# Reading a minibinder interface against lysin, one mutation at a time

The target is lysin: MRNITKVVVHCSATPPDMNIGADTIKRWHVDPPPKGNGWADIGYHWVIKRDGTLEKGRPEEKQGAHTSANGGNVDSIGVCMVGGVRREGNKLVTENNFTPEQWWTLKQVLQDLTRRYPKIVSIKGHRDYDKGKDCPSFNVTEWLKLEGCIDGRFWNG

The starting minibinder is: RRMTLEELEEVLAMLRRLAASPDKDFDHGEIMAYLAETGDEESLYDAAGLFEAYFNGADDWKVMLRALIEHFERRIEAARRQ

Every structure and binding outcome discussed here comes from computational prediction, and none has been measured.

## Variant 1: F51V

The binder's F51, in helix 3, rests against the target's A13 and L92. The predicted binding call for F51V is a loss. The model can no longer place the binder with confidence, probably because valine is too short to fill the hydrophobic space the ring occupies. The starting sequence remains the working design.

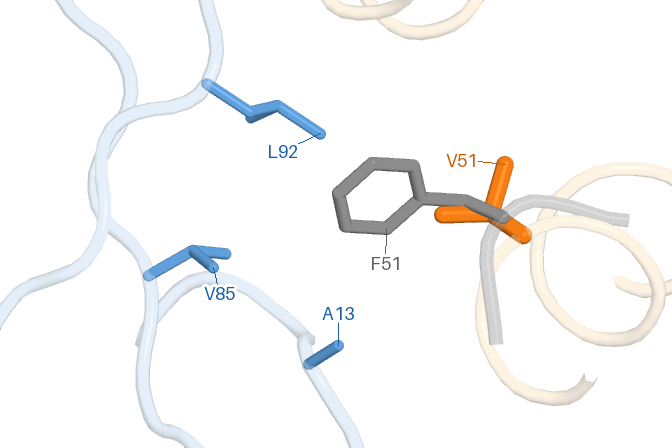
F51V, with the old side chain in gray, the new one in orange, and target residues A13, V85 and L92 in blue. The close-ups each come from a single predicted structure, whose polar contacts are dashed; the text goes by what most predictions agree on, which may be fewer bonds.

## Variant 2: E42D

E42, also in binder helix 3, forms a salt bridge with target K35. When the binder is modified through E42D, its predicted affinity holds steady. The shorter aspartate gives up the bridge and only grazes target R27, which suggests that this charge pair contributes little. E42 stays.

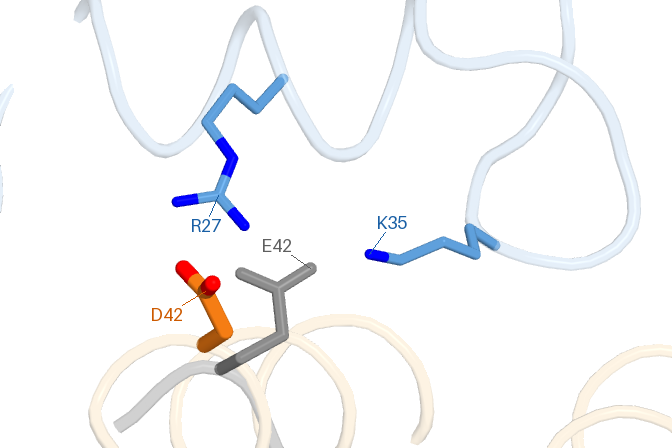
E42D beside target residues R27 and K35.

## Variant 3: G29W

G29, in binder helix 2, lightly touches target N90, K91 and L92. For G29W, the model expects binding to fall. No reliable bound arrangement emerges, and a likely reason is that an indole ring cannot fit where the helix approaches the target so closely. Glycine stays.

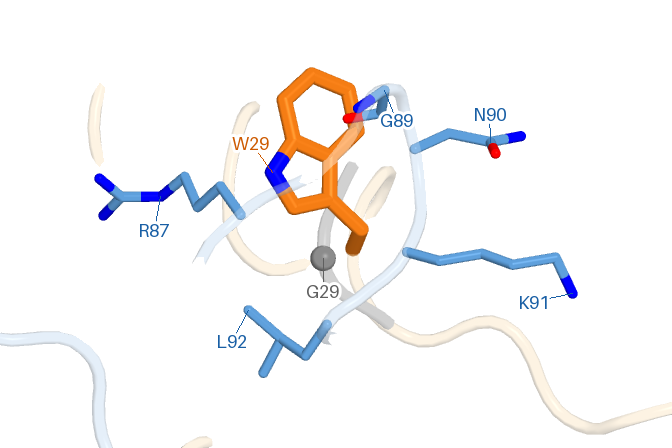
G29W with target residues R87, N90, K91 and L92.

## Variant 4: D46H

The binder's D46, in helix 3, makes salt bridges with target R27 and K35. Within this binding region, D46H is predicted to disfavor binding. The modelled complex becomes too uncertain to read contacts from. Histidine is mostly neutral and presumably cannot replace a carboxylate between basic side chains, so D46 is retained.

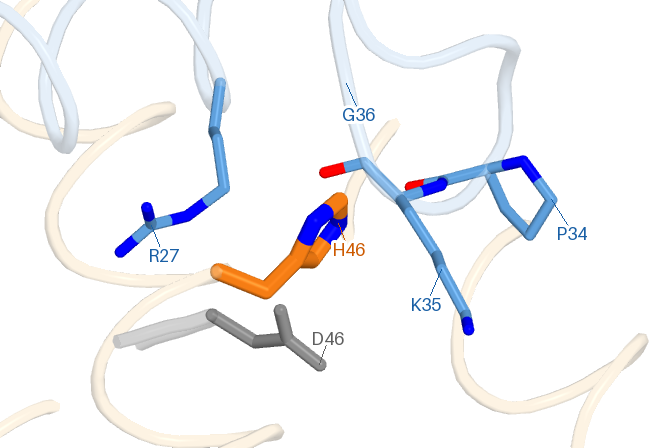
D46H near target residues R27, P34 and K35.

## Variant 5: L68Y

L68, in binder helix 4, has no consistent contact with the target. Bearing L68Y, the binder is predicted to bind far more strongly, and this becomes the working design.

The tyrosine only brushes target P34. Elsewhere, binder D27 releases target K91 and L92, while binder D23 forms a salt bridge with K91 and binder D25 lies against K91 and makes a backbone hydrogen bond with L92. The binder may be seating itself differently, but the tyrosine's own contact does not explain so large a gain.

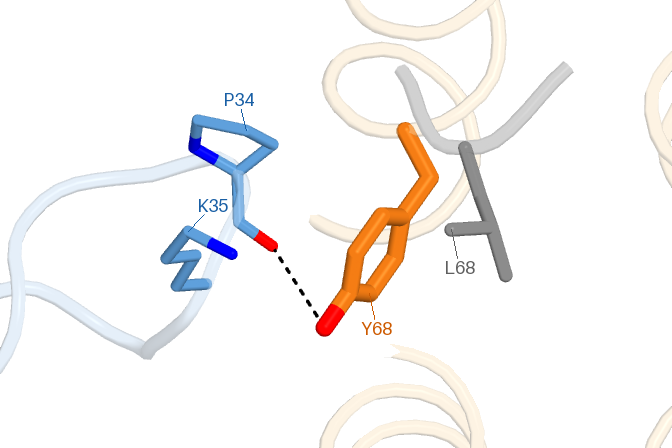
L68Y next to target residues P34 and K35.

## Variant 6: D60G

D60 sits in a binder loop, in marginal contact with target N37 and W39. The computed call for D60G is a large loss.

Glycine still skims N37, and binder M64 and A67 pick up target N37 and P33, respectively. However, binder D23 and D25 lose their hold on target K91 and L92. Glycine may loosen the loop enough to shift the whole binder. D60 stays.

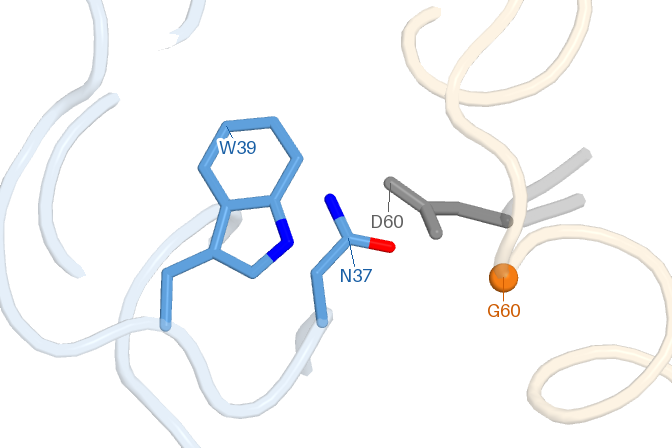
D60G with target residues N37 and W39.

## Variant 7: H28M

H28, in the loop before binder helix 2, just reaches target L92. With the binder modified through H28M, its predicted affinity rises, and the mutation joins L68Y in the working design.

Methionine touches L92 just as lightly. Binder D27 takes back target K91 and L92 from D23 and D25, and binder N56 gains a hydrogen bond to target H10. The benefit looks indirect, perhaps arising from how the loop settles.

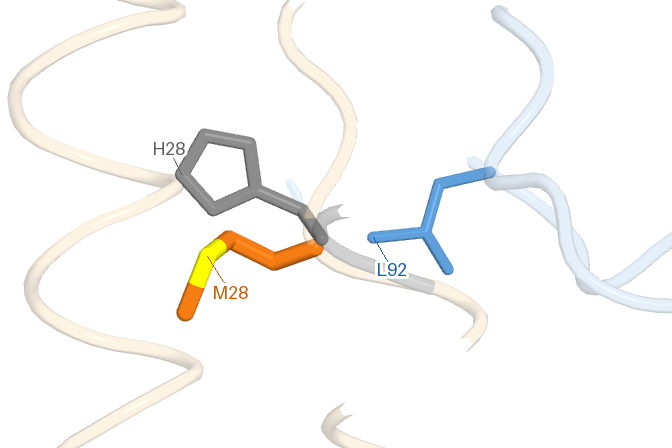
H28M beside target residue L92.

## Variant 8: N56T

N56, in binder helix 3, hydrogen-bonds to the target's H10, H126 and C11 backbone, and nestles against H126 and C135. For N56T, the model expects binding to hold. Threonine makes only glancing contacts in this pocket, so the asparagine's hydrogen bonds seem to bring little net benefit, possibly because burying polar groups also costs energy. N56 stays.

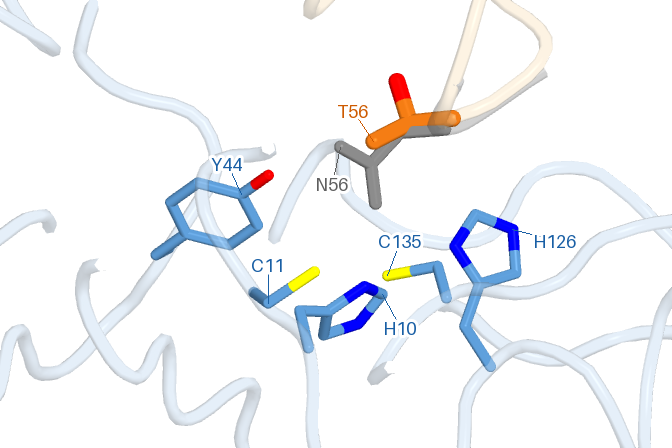
N56T among target residues H10, C11, Y44, H126 and C135.

## Variant 9: G29W in the L68Y/H28M background

Binder G29 still lies at the edge of contact with target N90, K91 and L92. In this setting, G29W is predicted to strongly disfavor binding. Again the model finds no convincing placement, consistent with too little room for a bulky ring. The working design keeps glycine.

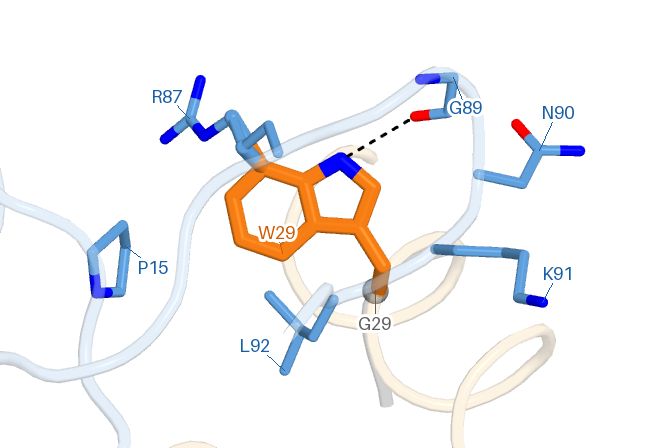
G29W with target residues P15, R87, N90, K91 and L92.

## Variant 10: M64E

M64, in binder helix 4, leans on target N37. Carrying M64E, the binder is expected to bind with about the same strength. Glutamate leans on N37 too, suggesting that this contact needs reach more than a particular chemistry. The mutation is not carried forward.

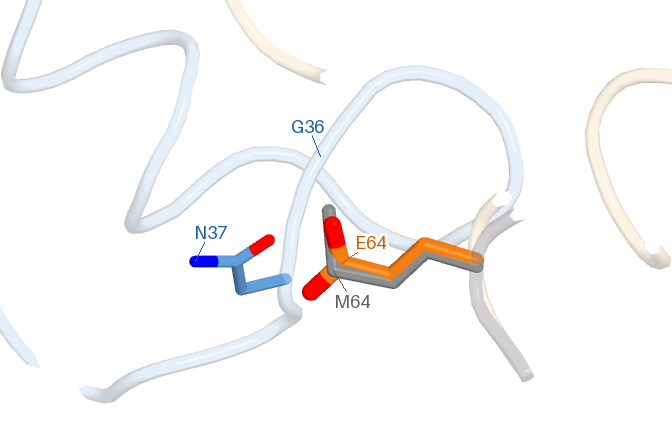
M64E near target residues G36 and N37.

## Variant 11: D59S

The binder's loop residue D59 hydrogen-bonds to target S68. The predicted call for D59S is essentially no change. Serine has no lasting target contact, and the bond from binder N56 to target H10 also disappears. Both bonds appear dispensable, perhaps because water can replace them. D59 stays.

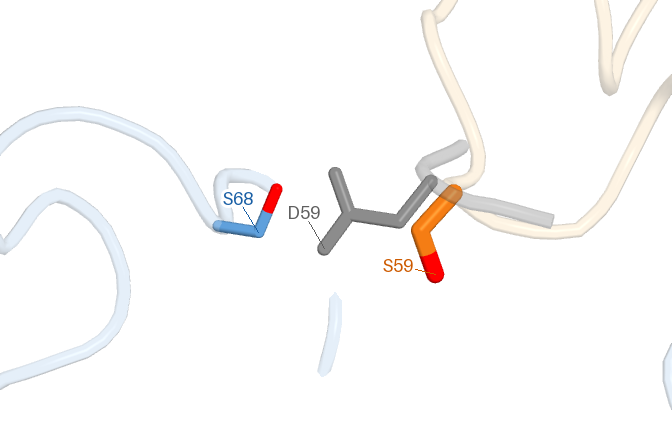
D59S beside target residue S68.

## Variant 12: E30Q

E30, in binder helix 2, sits against target N90, and their backbones share a hydrogen bond. Once the binder is modified through E30Q, its computed affinity falls. Glutamine preserves these interactions, so contacts do not explain the loss. The negative charge may help at longer range, given the target's nearby R87 and K91. E30 is retained.

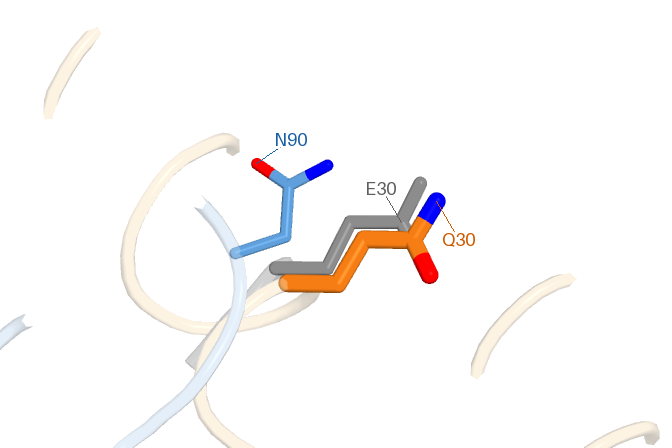
E30Q next to target residue N90.

## Variant 13: A58F

A58, in the loop after binder helix 3, makes no stable target contact. For A58F, the model expects binding to rise, and the working design becomes L68Y/H28M/A58F.

The new ring packs against target H29, W39 and H66, and binder D60 gains a hydrogen bond to W39. Binder N56 loses its packing and side-chain bond with target H126. Filling an aromatic patch beyond alanine's reach probably outweighs that loss.

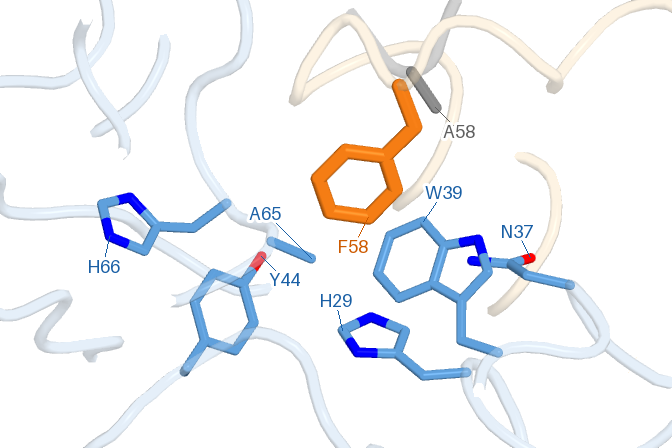
A58F among target residues H29, W39, Y44 and H66.

## Variant 14: N56Q

Binder N56 now hydrogen-bonds to the target's H10, Y44 and C11 backbone, and through its own backbone to target H126. Within this pocket, N56Q has a neutral influence on predicted binding.

Glutamine keeps those partners and packs against target H126 and C135, while binder Y68 settles onto target P34. Meanwhile, binder Y54, F55 and D60 lose contacts with target K133, V85 and W39, respectively. As with threonine, the position appears tolerant. N56 stays.

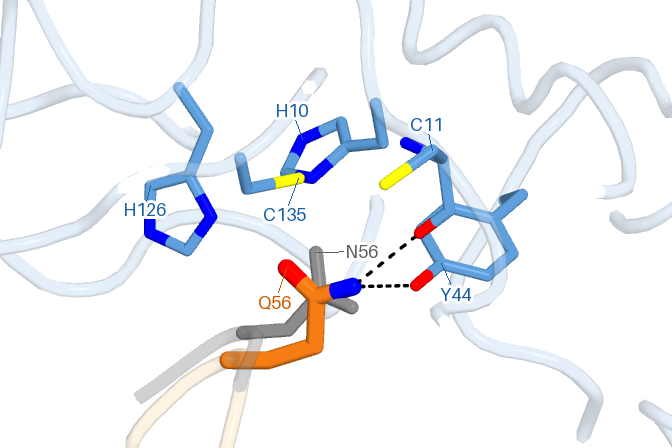
N56Q among target residues H10, C11, Y44, H126 and C135.

## Variant 15: D60G in the L68Y/H28M/A58F background

Binder D60 now has a hydrogen bond to target W39. Bearing D60G, the binder is predicted to bind less strongly, so aspartate stays.

Glycine merely grazes target N37. Binder N56 regains its contacts with target H126 and binder M64 meets target G36, but binder D27 and Y54 let go of target K91, L92 and K133. Since D60G also hurts where no W39 bond exists, added loop flexibility is a likelier common cause than that bond alone.

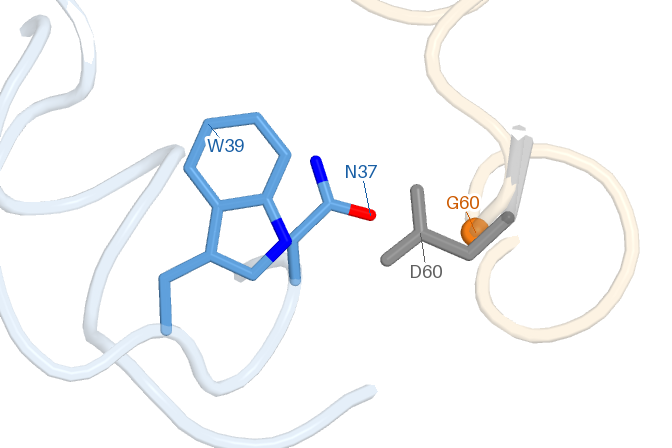
D60G alongside target residues N37 and W39.

## Variant 16: A33I

A33, in binder helix 2, faintly contacts target R87. The modelled call for A33I is a loss. Isoleucine presses against target R87, N90, K91 and L92, while binder D60 loses its bond to target W39. Despite the added contact, the branched side chain may wedge the binder out of its preferred position. A33 stays.

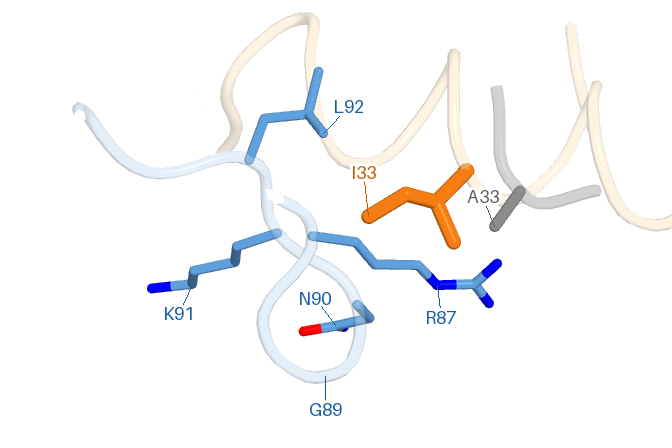
A33I with target residues R87, N90, K91 and L92.

## Variant 17: E52H

E52, in binder helix 3, lies against target S12 and W28 and hydrogen-bonds to target H29 and Y44. With the binder modified through E52H, its predicted affinity holds steady.

Histidine keeps the packing and the H29 bond, rests on Y44 and bonds to the S12 backbone. Binder N56 trades bonds to target H10 and Y44 for closer contact with H126, binder M64 reaches target G36, and binder Y54 releases target K133. These exchanges may cancel, and negative charge seems unnecessary here. E52 stays.

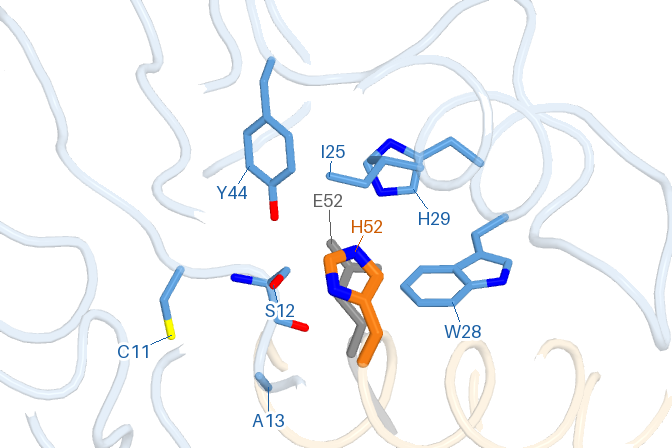
E52H among target residues S12, W28, H29 and Y44.

## What this target wants from a binder

The best design overall carries L68Y/H28M/A58F and is predicted to bind far better than the start, with a confidently modelled interface: RRMTLEELEEVLAMLRRLAASPDKDFDMGEIMAYLAETGDEESLYDAAGLFEAYFNGFDDWKVMLRAYIEHFERRIEAARRQ

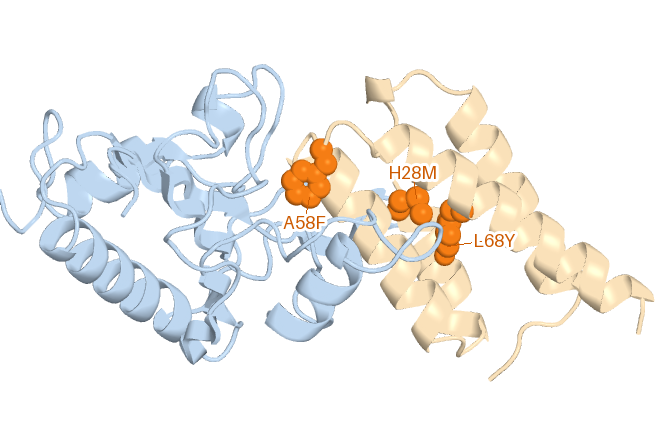
The final complex, with the target in pale blue, the binder in pale orange and side chains that differ from the start as orange spheres.

The predictions favor an interface built on binder helix 3, with a large hydrophobic residue at 51 against target A13 and L92, and an acid at 46 facing target K35. Binder Y45, A48 and F55 supply further packing, though no variant tests them. Beyond that helix, the model prefers an aromatic ring at 58 against target H29, W39 and H66, and glutamate over glutamine at 30. It also favors tyrosine at 68 and methionine at 28, apparently for indirect reasons.

Binder positions 42, 52, 56, 59 and 64 tolerate the substitutions tried, even when a salt bridge or hydrogen bond is lost. The predictions argue against adding bulk at binder positions 29 and 33, opposite the target's R87 to L92 stretch, and against shrinking F51, removing the charge at 30 or 46, or putting glycine at 60.